Mutating a minibinder against a histidine phosphatase family protein

The target is a histidine phosphatase family protein from a Saprospiraceae bacterium.

Target sequence: MQKLIFVVRHAKSSWESPLKDLDRPLNDRGIRTAPIMAALFKDLILGPTLVISSPANRAFSTAKVFHAECQLEEPIKVVNDLYFGDEESYLESIRKVADKFRTVALFGHNPKVEDFSARVVNGYTGNVPTCAIMSFISEVNEWKEVDWSTIQYNKHYFPKELE

Starting binder sequence: SSSFSVSFKLFMLFMEYILIQSIIQFKYLFLKVFGKNNDDDDDDDDDDIDELEDELEDAYDKATHRFQKRLKEYVKELLQ

The two are predicted to dock like this:
């Protein structure tokens, strides 16, 4: 069974105030870019979709835009280790997805998004810009069967390449 | 465990924390100096500033991740 996996780096964030890192919001460019990428994402998803987000304001704010654009019924799931962990934490979150979902989207941070991509594509060295959508597929019957060997890179969507 | 090794790792963690705080302060001051725009320059000159902001955000994210990883490794060593 083909399952769709999207790993999204949060939209551009603000440095205008000395806030705690978790609390930093999107900046004006992030606010403009996120809806554009969300409209694209809406055309990419298939079937029931779960959105998982880091607790960081910039990641959750990006996820909310995508979630609302796709009119998803399932609430956004917050997973702390998308912020505090590494790329293995992203895989573990994918493996815990309920089998009623065909698509999962994880909203998180570099370098973890880049490291996730590098584990799937041996030798991947590309930068993953803010609000990039990294698209993967996995041919498994159940989400718990997803592993590094079952994930295949599909495509990337970068905001600057859509201009 | 060796007290020299523990002291060195604490020093490295402190230095990385200082680096992260310096990146935050530099980006904050940079935006105050260069990010406050009037309207007489349209968006064309802002592309260089945006690229620098992207590089700083990427550097901050990577430094923060490295710090968190080293902190976890240090805590594991202390508990072993």
């Amino acid at each position: 069974m083909q399952k769709l996996i999207f790993v999204v780096r949060h939209a551009k964030s603000s440095w205008e105030s000395p806030l705690k890192d978790l609390d930093r919001p999107l900046n004006d460019r992030g606010i403009r870019t996120a809806p554009i990428m969300a409209a694209l994402f809406k055309d990419l998803i298939l079937g029931p979709t779960l959105v998982i987000s880091s607790p960081a304001n910039r990641a959750f704010s990006t996820a909310k835009v995508f979630h609302a654009e796709c009119q998803l019924e399932e609430p956004i799931k917050v997973v702390n280790d998308l912020y505090f962990g590494d790329e293995e934490s992203y895989l573990e979150s994918i493996r815990k997805v309920a089998d009623k979902f065909r698509t999962v989207a994880l909203f998180g941070h570099n370098p973890k998004v880049e490291d996730f991509s590098a584990r799937v594509v041996n030798g991947y060295t590309g930068n993953v810009p803010t609000c990039a959508i990294m698209s993967f597929i996995s041919e498994v019957n159940e989400w718990k069967e997803v592993d590094w060997s079952t994930i295949q890179y599909n495509k990337h969507y970068f905001p600057k390449e859509l201009e | 465990s060796s007290s020299f090794s523990v002291s060195f790792k604490l020093f490295m963690l402190f230095m990385e924390y200082i680096l992260i705080q310096s990146i935050i302060q530099f980006k904050y001051l940079f935006l105050k100096v260069f990010g406050k725009n009037n309207d007489d320059d349209d968006d064309d000159d802002d592309d260089d500033i945006d690229e620098l902001e992207d590089e700083l955000e990427d550097a901050y994210d990577k430094a923060t991740h490295r710090f968190q990883k080293r902190l976890k490794e240090y805590v594991k060593e202390l508990l072993q």

All structures and binding effects described here are computed, and only experiments could confirm them.

Step 1. Should we prioritize D54->E when choosing which binders to make? Result: Yes, predicted binding rises sharply, and this variant becomes the parent, the design that further mutations build on. In the binder's second helix, D54 forms salt bridges with target K12 and K160. Glutamate keeps the K12 bridge, trades K160 for R9, lies against K12, P129 and T130, and hydrogen bonds to the backbone and side chain of T130. Binder D50 takes over the bridge to target K160. The extra methylene probably lets the same charge reach a richer set of partners.

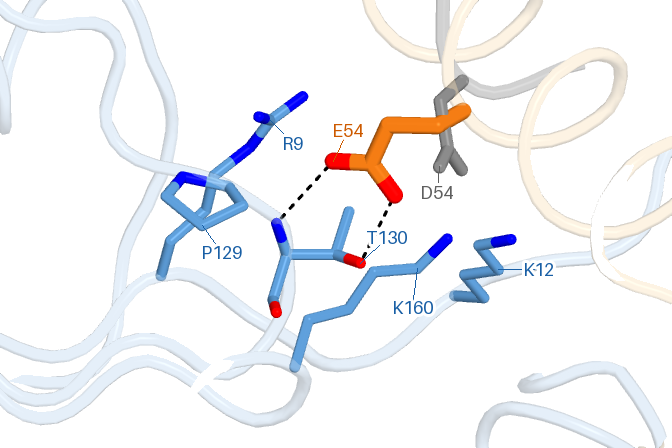
D54->E, with the old side chain in gray, the new one in orange, and target R9, K12, P129, T130 and K160 in blue. Throughout, dashed lines are the polar contacts of just the one model drawn; only those that persist from model to model count as bonds in the text.

Step 2. Does the Q21->N variant lose affinity for the target? Result: No, predicted affinity is about the same, and the parent stays. Neither amide holds a lasting contact with the target from this spot in the binder's first helix, so shortening the side chain appears to cost little.

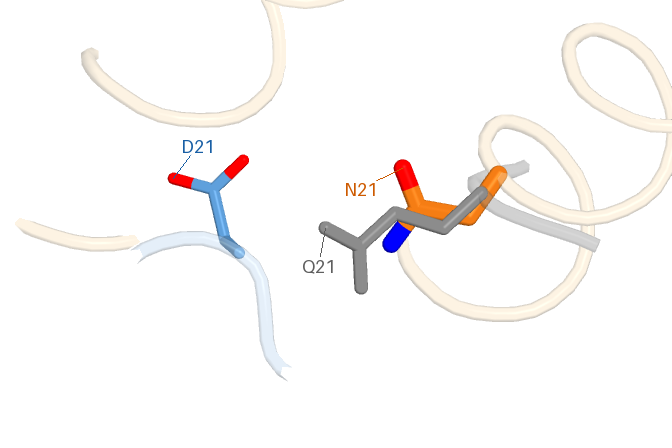
Binder Q21->N, shown with target D21.

Step 3. Where does Y28->S stand relative to the parent? Result: Far behind in predicted binding, so tyrosine stays. From the first helix, Y28 rests against target S14, W15 and E16 and hydrogen bonds to N27. Serine keeps none of this, and binder Q25 also loses its hydrogen bond to the backbone of target W15. Binder K27 and L31 come into contact with that tryptophan without making up the loss. The ring seems necessary both to cover this loop and to carry the hydroxyl far enough.

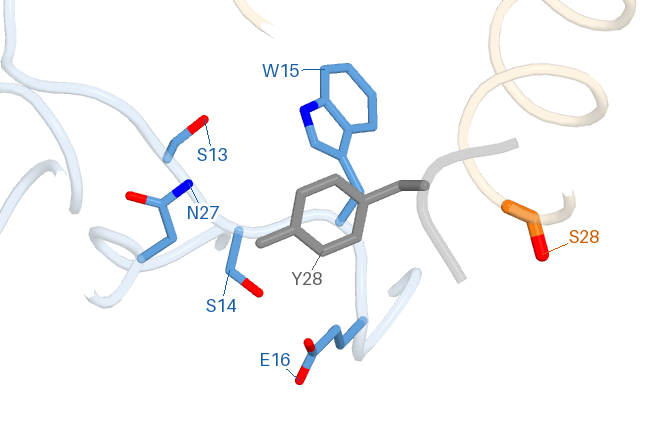
Y28->S beside target S13, S14, W15, E16 and N27.

Step 4. Is D50->P worth synthesizing if the goal is tighter binding? Result: No, it is predicted to bind worse and is dropped. In the second helix, D50 forms salt bridges with target K12, R29 and K160. Proline retains the backbone hydrogen bond to K12 and the packing against R29, but offers this basic patch no charge. That likely explains the decline, although proline may also strain the helix.

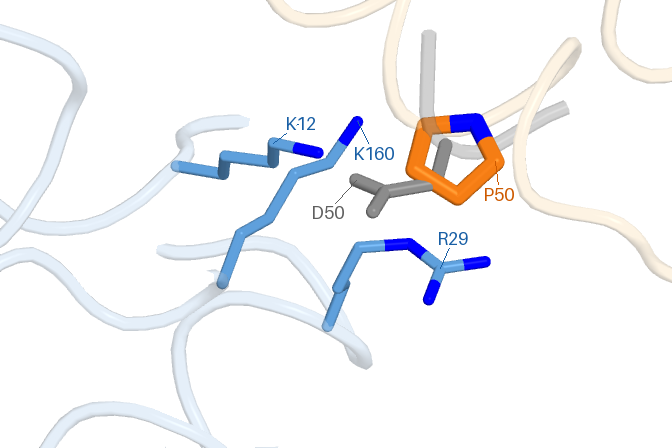
D50->P among target K12, R29 and K160.

Step 5. Should D42->Q be a priority? Result: No, computed binding falls steeply, and D42 stays. Neither residue at this second-helix position has a steady target contact. Elsewhere, hydrogen bonds from binder Q25 to target W15 and from binder Q68 to target K112 disappear, as does the packing of binder E53 against target K12. An indirect shift in the pose is possible, but the contacts do not show how it would arise.

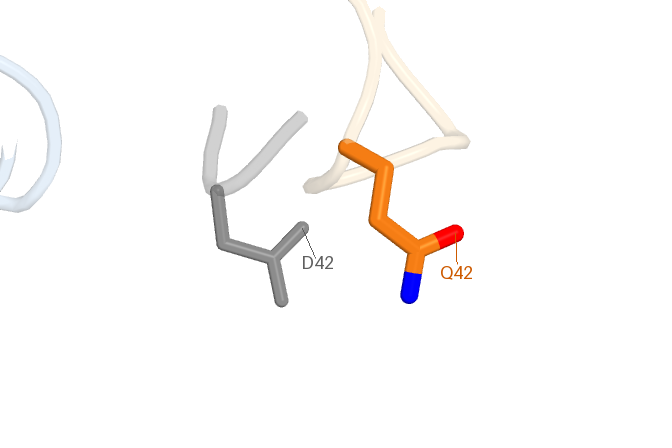
D42->Q, with the old binder laid onto the new pose and no target residue near enough to draw.

Step 6. Does D44->E cost the binder affinity? Result: Yes, modelled affinity drops, so the parent is kept. This second-helix position keeps its charge and has no lasting target contact in either form. Binder E57 even gains a salt bridge with target R24, and binder Q68 meets target F84. The contacts leave this loss unexplained.

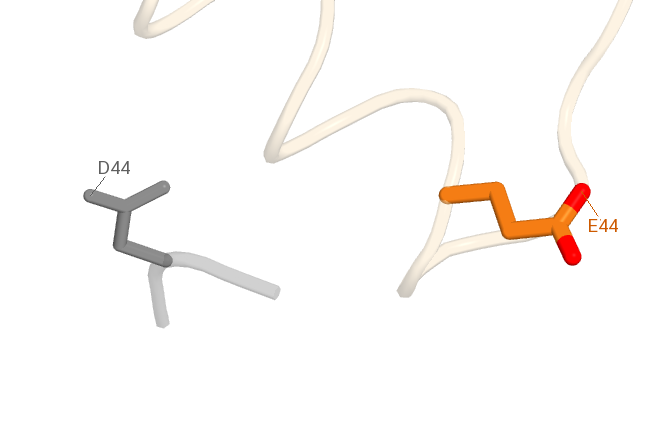
D44->E, with the old binder superimposed on the new pose and no target residue within drawing range.

Step 7. How does L29->T compare with the parent? Result: It trails far behind in predicted binding and is set aside. L29, in the first helix, lies against target E16, and threonine loses that contact. Binder Q25 and Y28 also give up their hydrogen bond and packing, respectively, with target W15, while binder K27 and L31 meet it instead. The resemblance to step 3 suggests that Y28 and L29 together seat this helix on the target loop.

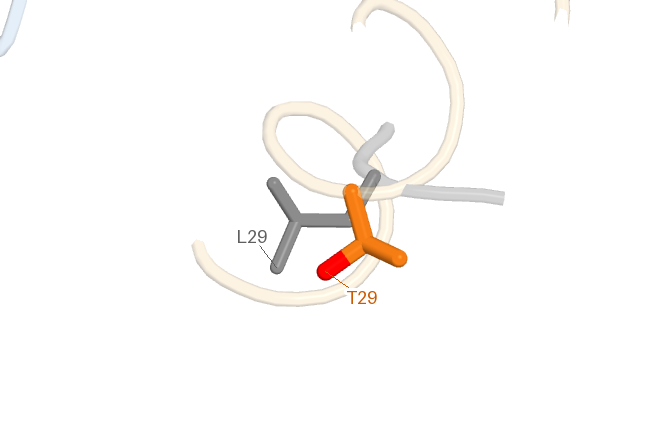
L29->T, with the old binder laid onto the new pose and no target residue close enough to show.

Step 8. Is Y60->N worth making for tighter binding? Result: Yes, it is predicted to bind better, and it joins E54 in the new parent. In the second helix, Y60 presses against target W15, D21 and R24 and hydrogen bonds to D21. Asparagine preserves the W15 contact and the D21 hydrogen bond with much less bulk, and binder Q25 gains contact with target P18. A compact donor may let the neighboring helix settle more comfortably against the loop.

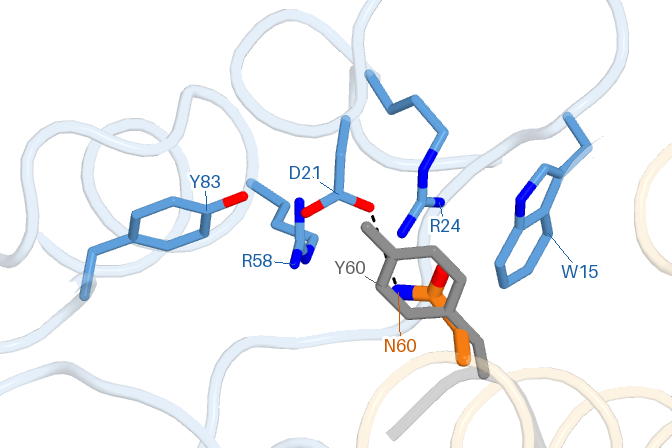
Y60->N with target W15, D21, R24, R58 and Y83.

Step 9. Should we move K62->R up the queue? Result: There is no particular reason to, since predicted binding hardly changes, and K62 stays. Both side chains are positive, and neither engages the target steadily from this second-helix position in the current pose, which fits the neutral outcome.

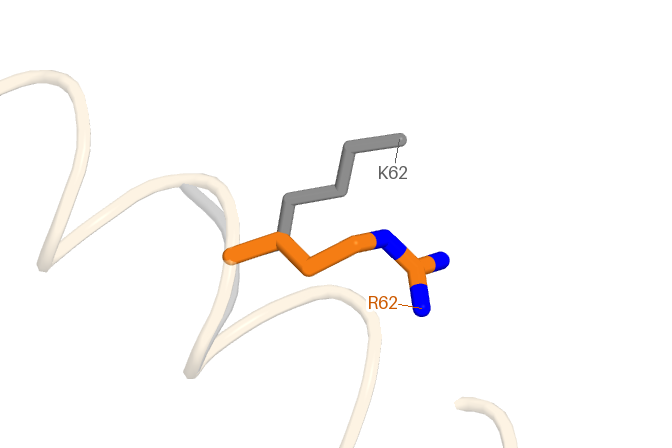
K62->R, with no target residue near enough to draw.

Step 10. Does the Q68->F variant give up affinity? Result: No, computed affinity is roughly preserved, and the parent stands. From the second helix, Q68 hydrogen bonds to target K112 and the backbone of Y83. Phenylalanine replaces those bonds with packing against target Y83 and F84, while binder H65 picks up a hydrogen bond to target K112. The polar and aromatic arrangements appear to be an even trade.

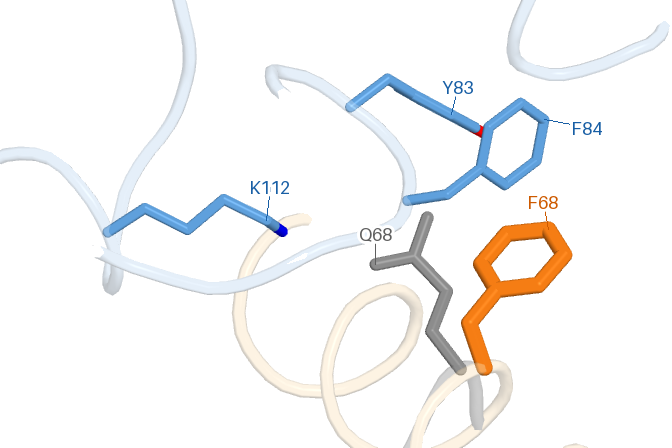
Q68->F next to target Y83, F84 and K112.

Step 11. Where does T64->K place against the parent? Result: Far behind in modelled binding, so threonine remains. T64, in the second helix, only grazes target D21 and Y83, whereas lysine packs against both. Binder E57 gains contacts with target H10, R24 and R58, but binder Q25 loses its packing against target W15 and P18, and binder Y28 leaves target S14. The long, charged side chain may tilt the binder at the first helix's expense.

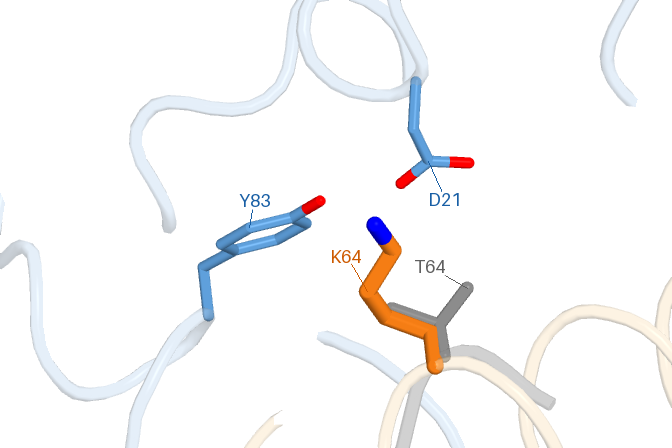
T64->K beside target D21 and Y83.

Step 12. Is Q21->N worth synthesizing now that the parent carries N60? Result: Probably not, as predicted binding looks unchanged, and Q21 stays. The glutamine only brushes target W15 and D21, and asparagine makes no lasting contact. A new hydrogen bond from binder N60 to target R24 brings no clear benefit.

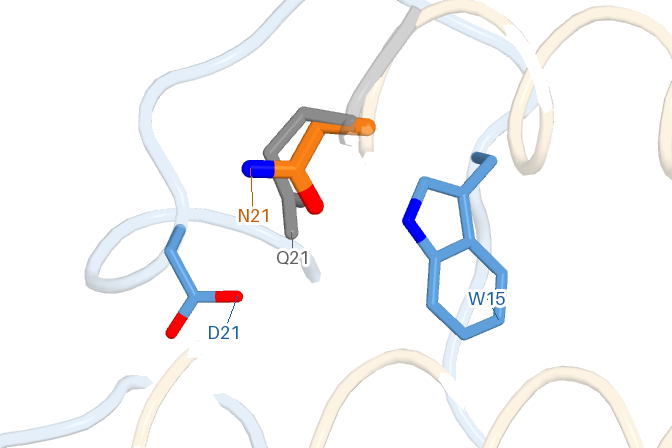
Binder Q21->N, shown with target W15 and D21.

Step 13. Does N60->F deserve priority? Result: No, predicted binding falls, and asparagine is retained. Phenylalanine lies against target W15 and D21 but cannot hydrogen bond to the aspartate, as asparagine and tyrosine do. Binder L56 also loses contact with target W15. A bulky nonpolar ring is probably a poor replacement for a donor beside that carboxylate.

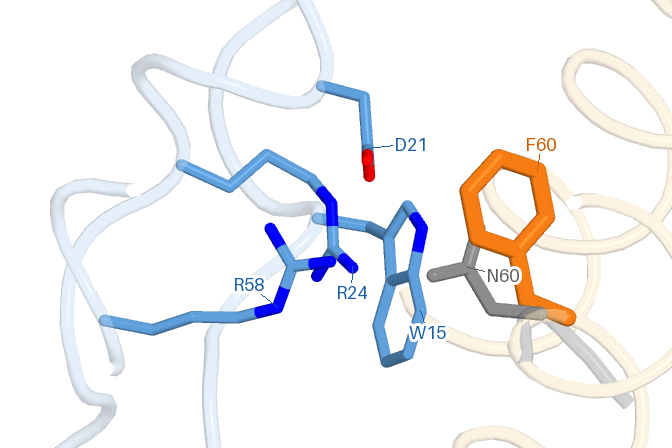
N60->F with target W15, D21, R24 and R58.

Step 14. Does D61->L weaken the binder's hold on the target? Result: Yes, the predicted loss is large, and D61 stays. This second-helix aspartate forms a salt bridge with target R9 and touches N110. The leucine variant cannot be placed reliably on the target, so its contacts are unknown. Removing the acid that pairs with R9 is a plausible cause.

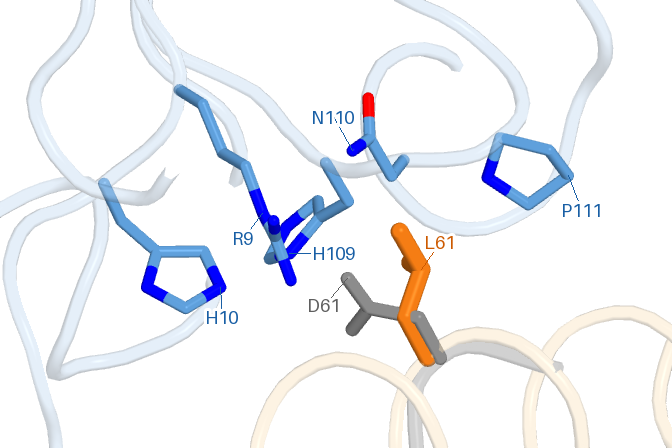
D61->L, with the variant laid onto the earlier design's pose beside target R9, H10, H109, N110 and P111.

Step 15. Where does G35->R stand beside the parent? Result: About level in computed binding, so it is not adopted. Neither residue at this first-helix position holds on to the target. Binder E53 loses its salt bridge with target K12 at little apparent cost, perhaps because binder D50 and E54 still pair with that lysine.

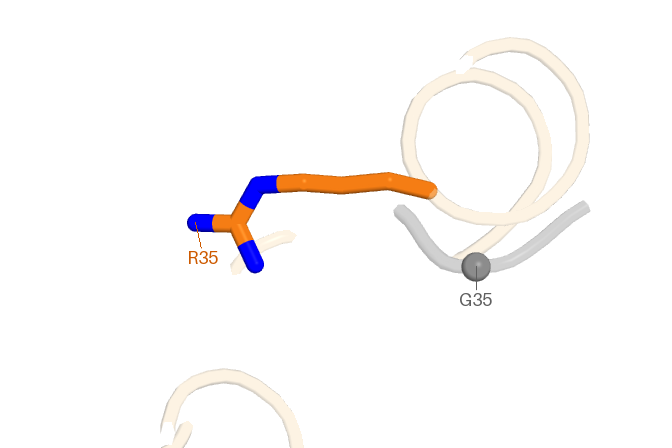
G35->R, with no target residue close enough to show.

Step 16. Is K32->E worth making if we want higher affinity? Result: Probably not, because expected binding is about the same, and K32 stays. Reversing this first-helix charge turns a salt bridge with target E16 into a close pairing of like charges. That sounds costly, but water may screen these side chains enough that the bridge contributes little.

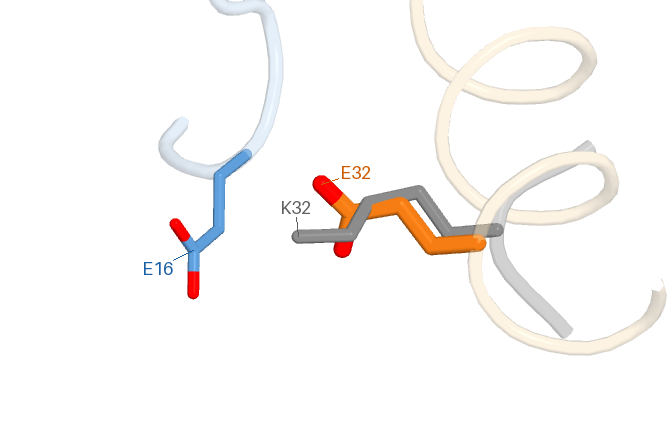
K32->E near target E16.

Step 17. Should we prioritize N60->V? Result: No, predicted binding falls sharply, and the parent is kept. Valine still touches target W15 but loses the hydrogen bond to D21. Binder Y28 lets go of target S14 and N27, and binder Q25 of target P18, while binder D58 approaches the like charge of target E114. New contacts from binder D46 and E57 do not compensate. Since both nonpolar replacements fall short of asparagine, as does the larger tyrosine, this position seems to favor small size and hydrogen bonding together.

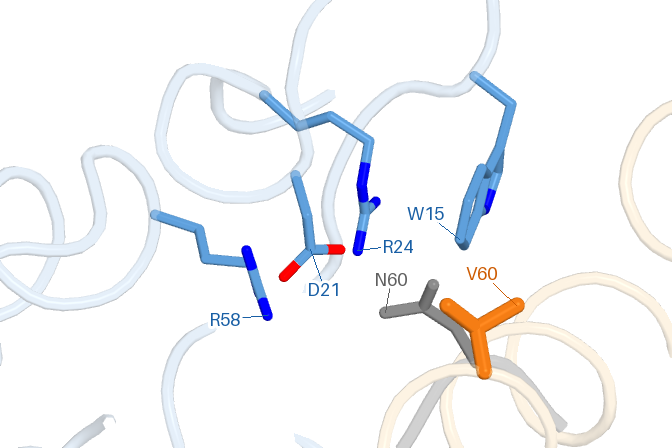
N60->V with target W15, D21, R24 and R58.

Step 18. Does the H65->Y variant lose affinity? Result: No, modelled affinity holds about steady, and H65 stays. From the second helix, both rings rest against target P111 and K112, and tyrosine also reaches D86. Either ring appears to serve, with no clear reward for the added contact.

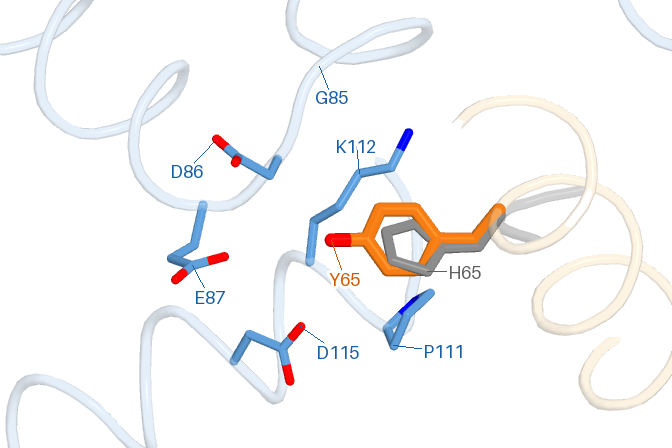
H65->Y with target G85, D86, E87, P111, K112 and D115.

The best design overall carries D54->E/Y60->N. It is predicted to bind far better than the starting binder, and its interface is modelled with confidence.

Final binder sequence: SSSFSVSFKLFMLFMEYILIQSIIQFKYLFLKVFGKNNDDDDDDDDDDIDELEEELEDANDKATHRFQKRLKEYVKELLQ

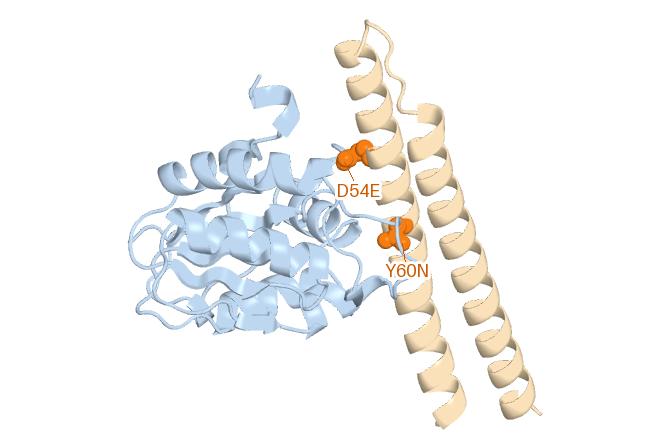
The whole final complex, with the target in pale blue, the binder in pale orange and the side chains from D54->E/Y60->N as orange spheres.

What, then, does this target want from a binder? The predictions favor an acidic face on the second helix, set against target R9, K12, R29 and K160. Binder position 54 does better with glutamate, long enough to reach target R9 and T130, and the acids at binder positions 50 and 61 are worth keeping. Binder D46, E53, E57 and D58 also join this polar network, though their individual importance is untested. At binder position 60, the best residue tried is asparagine, a compact donor that bonds to target D21 while touching W15.

On the first helix, the predictions favor the aromatic Y28 and the hydrophobic L29 against the target loop around W15 and E16, supported by hydrogen bonds from binder Q25. Binder positions 21, 32, 35, 62, 65 and 68 tolerate the substitutions tried, without clear gain.

The predictions argue against shrinking binder Y28 or L29 to small polar residues, putting nonpolar side chains at 50, 60 or 61, and placing lysine at 64. They also favor leaving binder D42 and D44 alone, although no direct contact explains why.